# Reshaping a minibinder for a bacterial isomerase

The target is bacterial 5-carboxymethyl-2-hydroxymuconate Delta-isomerase: MPHFILHCSTDILEIHSIDTINQAVSMMAGDSGLFEIADIKVRVDSYDKYLVGHEKVPFIHVFSHIMQGRTVSQRQNLSQTIVRGLATMFPKVSNIAMNIYEFEKSTYCNTKMLEHEVF

The starting design is a 94-residue minibinder: GFKFLKVDISLETVETIIQQVKEGIKELDADENKTRNDYKAAYLVLYVFYEQLKNSGKAKQKGGRDRAKRMQKLLKILEKKIKEEKEKEKAAAQ

Structure prediction before any mutation:
Amino acid sequence: MPHFILHCSTDILEIHSIDTINQAVSMMAGDSGLFEIADIKVRVDSYDKYLVGHEKVPFIHVFSHIMQGRTVSQRQNLSQTIVRGLATMFPKVSNIAMNIYEFEKSTYCNTKMLEHEVF
Amino acid sequence: GFKFLKVDISLETVETIIQQVKEGIKELDADENKTRNDYKAAYLVLYVFYEQLKNSGKAKQKGGRDRAKRMQKLLKILEKKIKEEKEKEKAAAQ
Repeated sequence: MPHFILHCSTDILEIHSIDTINQAVSMMAGDSGLFEIADIKVRVDSYDKYLVGHEKVPFIHVFSHIMQGRTVSQRQNLSQTIVRGLATMFPKVSNIAMNIYEFEKSTYCNTKMLEHEVF
Repeated sequence: GFKFLKVDISLETVETIIQQVKEGIKELDADENKTRNDYKAAYLVLYVFYEQLKNSGKAKQKGGRDRAKRMQKLLKILEKKIKEEKEKEKAAAQ
């Protein structure tokens, strides 16, 4: 169920490939122990046209969406690990950040949940 | 576990991450506020590149073999650092 969606300036992809970035983010998310490995979903969107303030400087932002119920400490550790790993991969990029959105458990649905219902 | 896709990773890219991780360890060693998780983040990044190098087939060729050995050595160093920081955390909690 968790999604990690990396948004970046296209110059980021000149340093490391999308496949490499996705594998790194997935590994770091998996290391948290918060998720089934097979459920972790990662992807990259890149932008040619953007601003950071009034400048066109490199940036990386990870939007993440995970199920409610993790502690603040668990969420902090997750975002800090991923941002630290990205800073290692991109040491000349000063604009690296991540936030965590939570799914509301009562309104979340996937196809596996529907398989347990009797029709 | 975790399954790695075959990626056409260049030896230049592998060399770059080796140097970035070495410098990162040096900075962490000197940082009074570092934690076990700082070393773990470096470990996970290096591990991804190591597995990509192995899966590319280049780890068995000249140049790639040297880099794979150097990555293995760094992974062992990071494992030791992680264990050392974990022991410091246990001692501080007593």

The site is mostly helical. The target's Met27, Met28 and Met89 offer a hydrophobic surface, with polar Thr20 and Gln23 and charged Asp31 and Arg84 nearby. The binder meets it mainly through helix 2, helped by helix 1 and an N-terminal loop.

Every structure and binding outcome here is a computer prediction, not a measurement. Each mutant is built from the current lead, initially the starting design, and compared with it.

## 1. Mutant p.Phe49Lys

The binder's Phe49, in helix 2, rests against target His16, Thr20 and Met89. Assuming it becomes lysine, the complex is predicted to be far less stable. No reliable bound arrangement emerges, probably because a flexible, charged chain cannot replace the ring's hydrophobic packing.

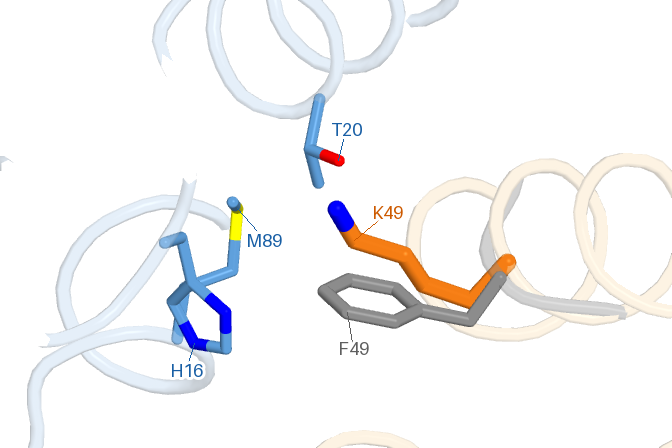
The p.Phe49Lys edit laid onto the earlier design's pose, with the old side chain gray, the new one orange, and target His16, Thr20 and Met89 blue. Only one of the repeated predictions is pictured each time, with dashes for its possible hydrogen bonds; some don't hold up in repeat predictions, and the text doesn't count them.

## 2. Mutant p.Phe49His

Histidine offers a different ring for the same contacts. If this edit is made, the binder is expected to bind far worse. Its placement on the target becomes uncertain, suggesting that a smaller, more polar ring is not enough.

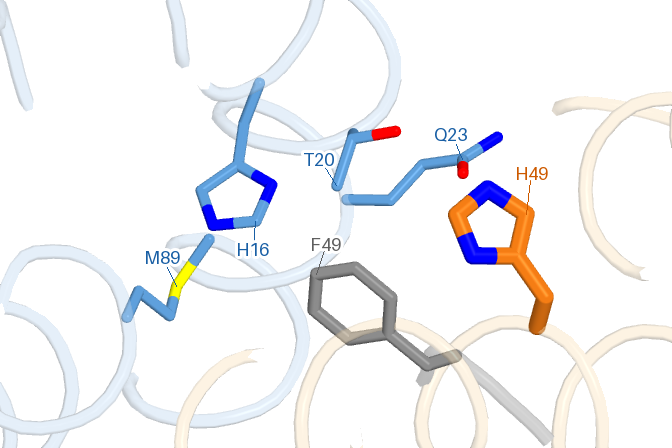
The p.Phe49His edit beside target His16, Thr20, Gln23 and Met89.

## 3. Mutant p.Gln20Met

The binder's Gln20, in helix 1, leans on target Pro91. Per the model, binding moves downward with methionine here. The Pro91 contact survives, and binder Val45 even picks up target Thr88, so the contacts do not explain the decline.

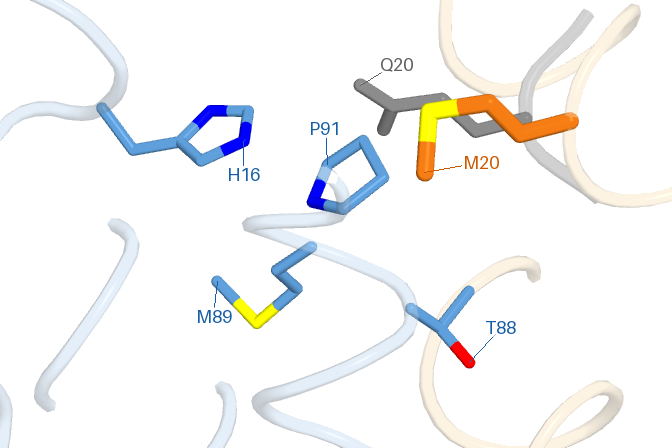
The p.Gln20Met edit near target His16, Thr88, Met89 and Pro91.

## 4. Mutant p.Gln52Arg

In helix 2, the binder's Gln52 hydrogen-bonds to target Thr20 and Gln23 while nestling against that threonine. The arginine version is a far weaker predicted hit than the current lead. It has no dependable docking position. Arginine is longer and its side chain only donates hydrogen bonds, so it likely cannot reproduce the amide's pairing.

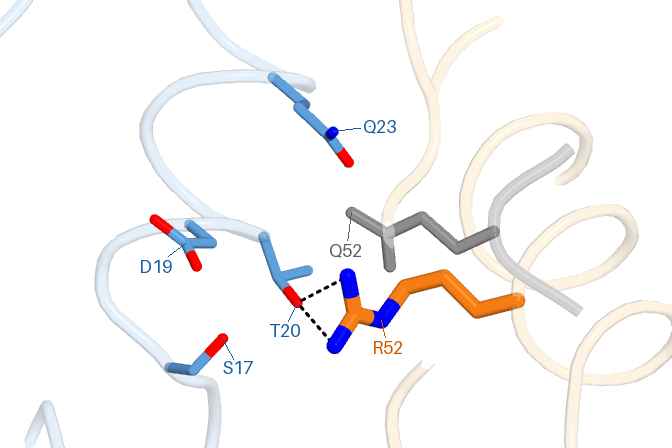
The p.Gln52Arg edit with target Ser17, Asp19, Thr20 and Gln23.

## 5. Mutant p.Val45Trp

The binder's Val45, in helix 2, fits against target Gly85 and Met89. With tryptophan installed, the design is predicted to be a greatly inferior binder. No convincing complex results. The target's glycine lets a helix approach closely, which probably leaves no room for an indole ring.

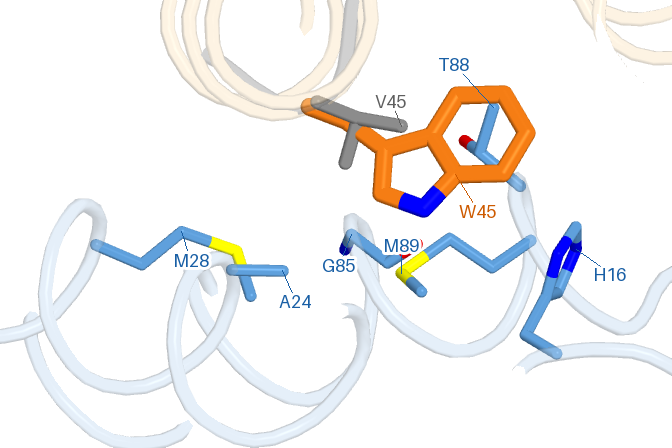
The p.Val45Trp edit laid onto the earlier design's pose, near target Met28, Gly85 and Met89.

## 6. Mutant p.Val7Asn

The binder's loop residue Val7 only grazes target Ser17, Asp19, Thr20 and Gln23. The prediction places asparagine here below the current lead. It brushes just Asp19 and Gln23, but such faint contacts offer no clear explanation.

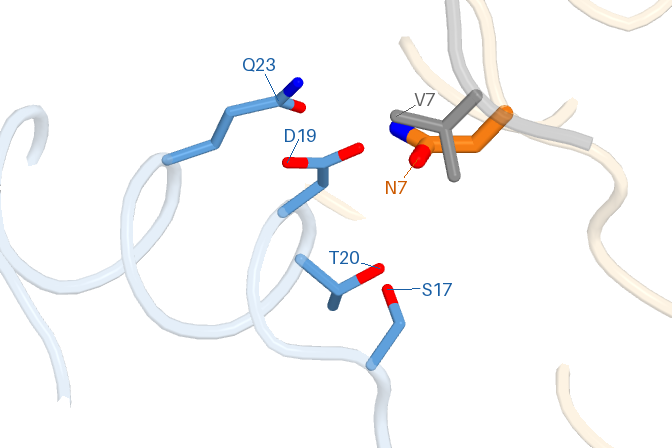
The p.Val7Asn edit beside target Ser17, Asp19, Thr20 and Gln23.

## 7. Mutant p.Phe49Asn

This edit puts a small amide where the binder's ring meets target His16, Thr20 and Met89. Assuming the binder acquires it, the modelled complex is far less stable. As with lysine and histidine, the binder cannot be placed reliably, which points to a need for nonpolar bulk here.

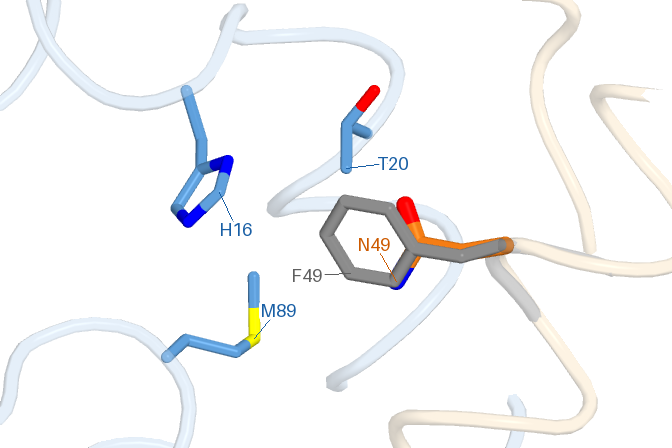
The p.Phe49Asn edit laid onto the earlier design's pose, with target His16, Thr20 and Met89.

## 8. Mutant p.Gln20Asn

The binder's Gln20, which touches target Pro91, is shortened by one methylene. If this edit is made, the binder is predicted to bind far better, and the mutant becomes the current lead. Asn20 keeps the Pro91 contact and adds a hydrogen bond to the backbone of target Thr88. The shorter chain seems to hold its amide at a distance that suits this bond, which neither glutamine nor methionine makes.

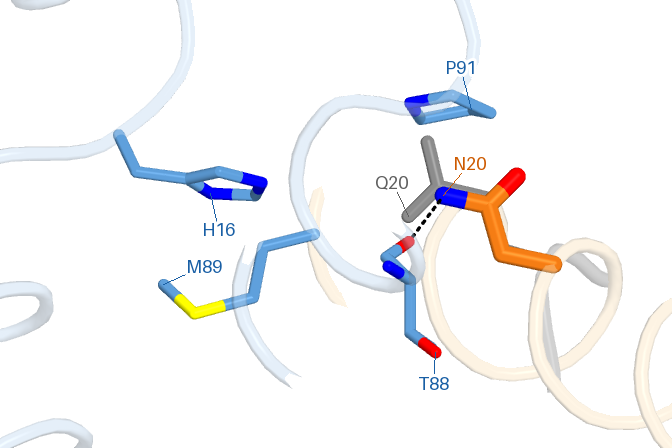
The p.Gln20Asn edit near target His16, Thr88, Met89 and Pro91.

## 9. Mutant p.Phe4Tyr

Phe4, in the binder's loop, lies against target Met27, and tyrosine adds a hydroxyl to its ring. Per the model, binding drops. Tyr4 holds no consistent contact, and binder Phe2 loses target Ser26. The hydroxyl may be awkward to bury beside methionine, unsettling the loop.

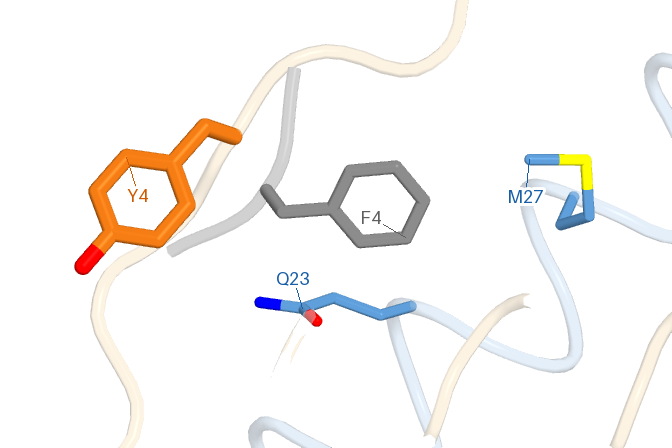
The p.Phe4Tyr edit with target Gln23 and Met27.

## 10. Mutant p.Ile17His

The binder's Ile17, in helix 1, contacts target Thr88 and Met89. The histidine version is a weaker predicted hit than the current lead. Both contacts persist, and binder Val45 gains target Met28. Lost contacts are therefore no explanation, though a polar ring may suit Met89 less well than isoleucine does.

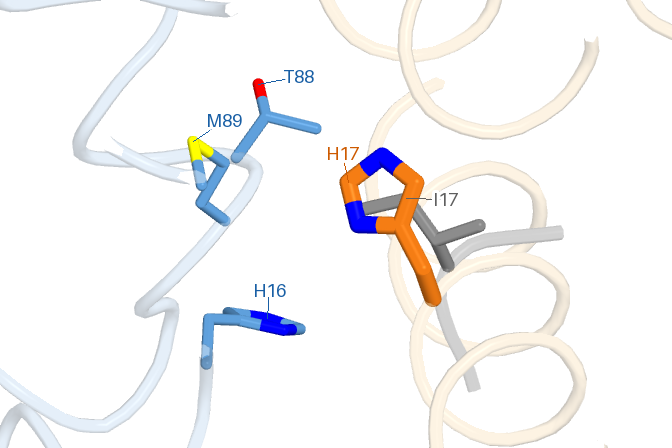
The p.Ile17His edit beside target His16, Thr88 and Met89.

## 11. Mutant p.Phe2Tyr

The binder's loop residue Phe2 covers target Ser26 and Met27. With tyrosine installed, the design is predicted to be a roughly equivalent binder, and the edit is not kept. Tyr2 retains both contacts, hydrogen-bonds to Ser26 and reaches target Ile37. Those gains may only repay the cost of taking the hydroxyl out of water.

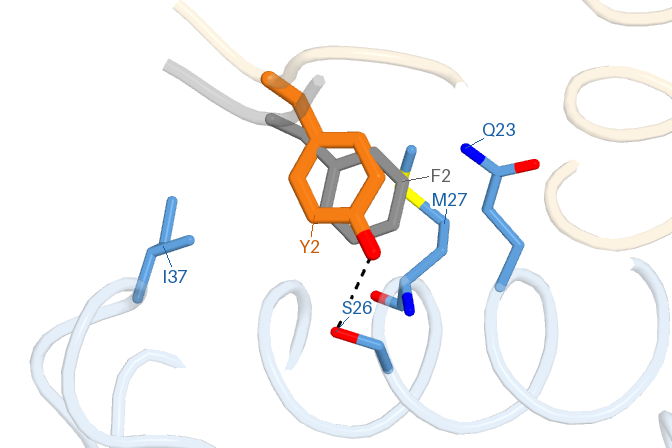
The p.Phe2Tyr edit among target Gln23, Ser26, Met27 and Ile37.

## 12. Mutant p.Ala41Gly

The methyl of binder Ala41, in helix 2, sits against target Thr81 and Arg84. The prediction places glycine here above the current lead, so this edit is carried forward alongside p.Gln20Asn.

Gly41 only skims target Met28, Thr81, Arg84 and Gly85. However, binder Asn37 now presses against target Asn77 and Gln80 and hydrogen-bonds to the latter, while binder Lys40 loses its packing against target Asp31. Removing the methyl may let this end of the helix settle closer, outweighing glycine's usual cost to helix stability.

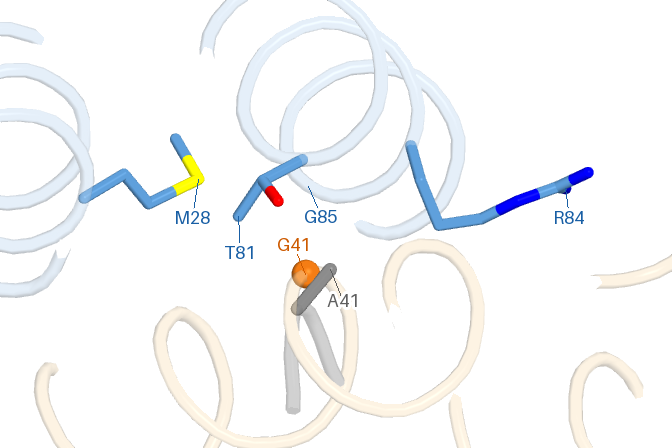
The p.Ala41Gly edit facing target Met28, Thr81, Arg84 and Gly85.

## 13. Mutant p.Gln52Asp

A short acid replaces the binder amide that links target Thr20 and Gln23. Assuming the binder acquires this edit, the complex is expected to be far less stable. Asp52 bonds to Gln23 but loses Thr20 entirely, apparently lacking the reach and hydrogen-bond donor to serve both.

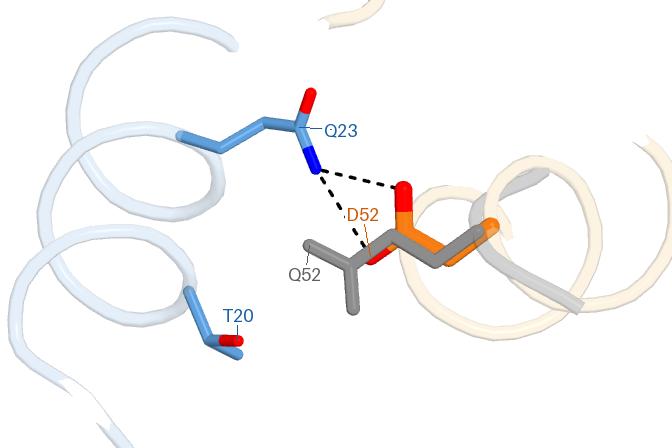
The p.Gln52Asp edit with target Thr20 and Gln23.

## 14. Mutant p.Val48Phe

The binder's Val48, in helix 2, meets target Gln23 and Met27. If it becomes phenylalanine, the binder is predicted to bind about equally well, and the current lead stays.

The ring touches target Thr20, Gln23 and Ala24 but not Met27. Binder Val7 gains target Asp19, and target Thr88 trades binder Ile17 for Val45. Binder Tyr47 loses target Met27, and binder Gln52 loses its hydrogen bond to target Thr20. The gains and losses seem to cancel.

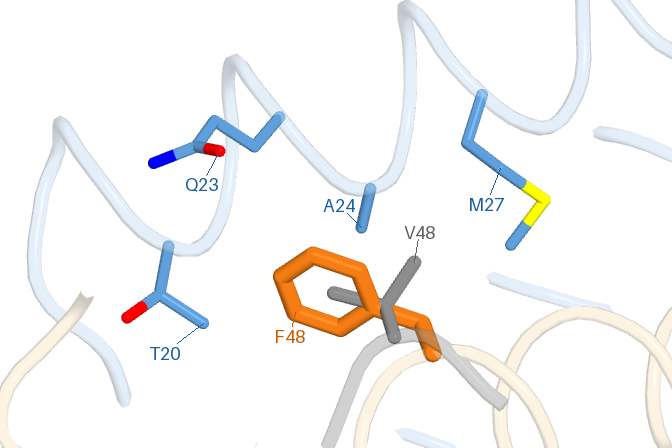
The p.Val48Phe edit near target Thr20, Gln23, Ala24 and Met27.

## 15. Mutant p.Gln52Leu

Here the binder's hydrogen-bond partner for target Thr20 and Gln23 becomes nonpolar leucine. Per the model, binding falls steeply. Leu52 lies against target Gln23 and Met27 but makes neither bond, the likeliest cause.

Elsewhere, binder Val7 gains target Asp19 and Gln23, binder Ile17 trades target Thr88 for His16, and binder Asn37 lets go of target Asn77.

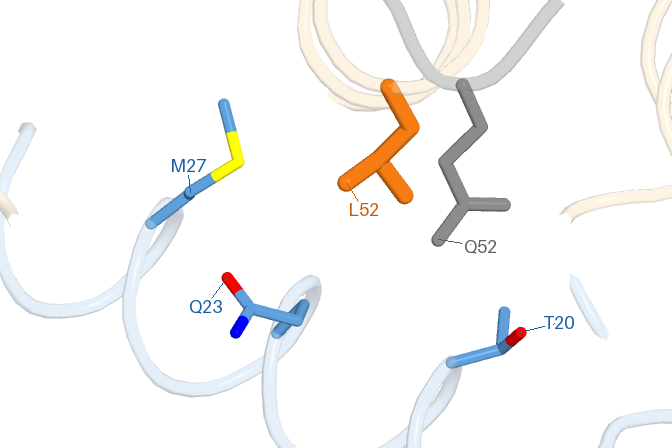
The p.Gln52Leu edit beside target Thr20, Gln23 and Met27.

## 16. Mutant p.Val7Glu

This edit brings a negative charge to where binder Val7 skirts target Ser17, Asp19, Thr20 and Gln23. The mutant is a comparable predicted hit to the current lead and is not kept. Glu7 hydrogen-bonds to Ser17, but repulsion from nearby Asp19 plausibly offsets the benefit.

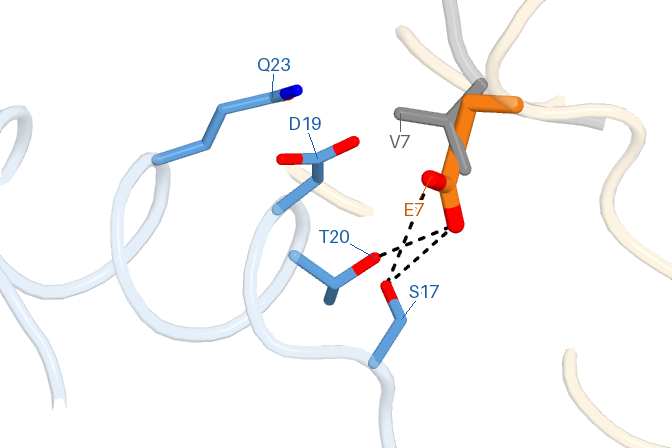
The p.Val7Glu edit with target Ser17, Asp19, Thr20 and Gln23.

## 17. Mutant p.Thr35Arg

The binder's Thr35, in the loop before helix 2, scarcely reaches target Gln80. With arginine installed, the design is expected to be an inferior binder. Arg35 makes fuller contact with Gln80, so the contacts leave this result unexplained.

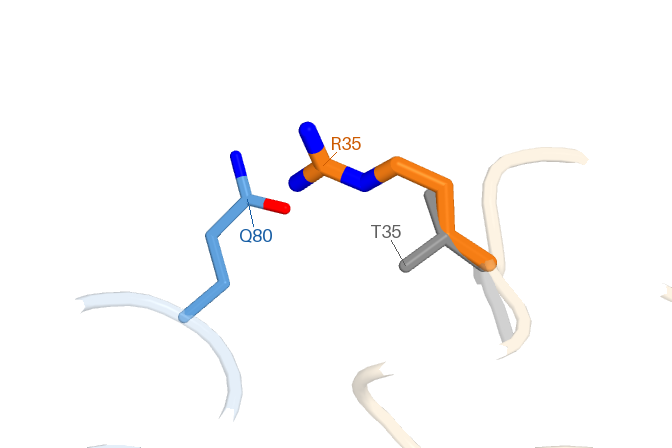
The p.Thr35Arg edit next to target Gln80.

## 18. Mutant p.Val45Leu

In the current lead, binder Val45 tucks against target Met28, Gly85 and Met89. The prediction places leucine here far below that lead. No trustworthy bound structure emerges. Together with tryptophan, this suggests a space so closely matched to valine that even one more carbon and different branching are too much.

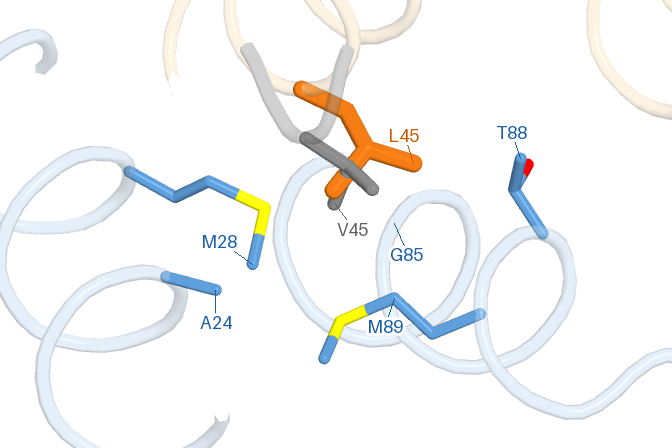
The p.Val45Leu edit among target Ala24, Met28, Gly85, Thr88 and Met89.

## 19. Mutant p.Ala42Gly

The binder's Ala42, in helix 2, lightly touches target Arg84 and Thr88. Assuming it becomes glycine, the computed complex is less stable. The same faint contacts remain, so glycine may loosen the helix without the compensation seen at position 41.

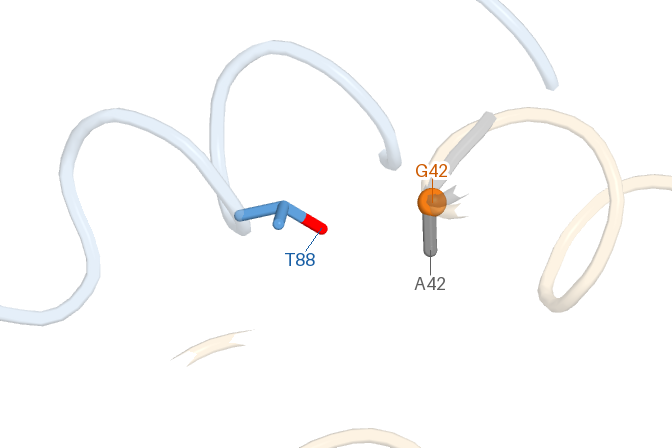
The p.Ala42Gly edit near target Thr88.

## What this target wants from a binder

The best design carries p.Gln20Asn and p.Ala41Gly, and is predicted to bind far better than the start, with a confidently modelled interface.

Its sequence is: GFKFLKVDISLETVETIIQNVKEGIKELDADENKTRNDYKGAYLVLYVFYEQLKNSGKAKQKGGRDRAKRMQKLLKILEKKIKEEKEKEKAAAQ

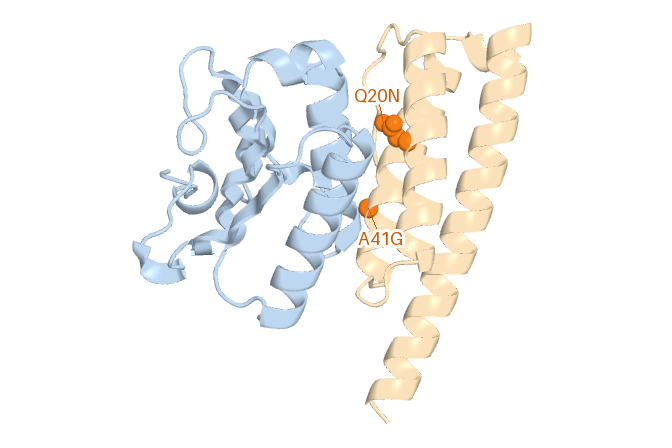
The final complex, with the target pale blue, the binder pale orange, and side chains that differ from the start as orange spheres.

The predictions favor a closely fitted hydrophobic face on the binder's helix 2: a large nonpolar ring at 49, and compact valine at 45 opposite target Gly85. Binder Leu44, Tyr47 and Val48 cover target Met27, helped by Phe2 and Phe4 in the loop. Position 48 tolerates phenylalanine and position 2 tyrosine, without predicted gain.

Around that face, the predictions favor neutral amides of matching length, with binder Gln52 bridging target Thr20 and Gln23, and binder Asn20 bonding to the backbone of target Thr88. Glycine is preferred over alanine at binder position 41, perhaps because it helps Asn37 engage target Asn77 and Gln80. Binder Asp38 and Lys40 form salt bridges with target Arg84 and Asp31 respectively, though no mutant tests them.

Above all, the predictions argue against polar residues at binder position 49, larger ones at 45, and charged or nonpolar replacements at 52. Methionine at 20, tyrosine at 4, asparagine at 7, histidine at 17, arginine at 35 and glycine at 42 also lower predicted binding.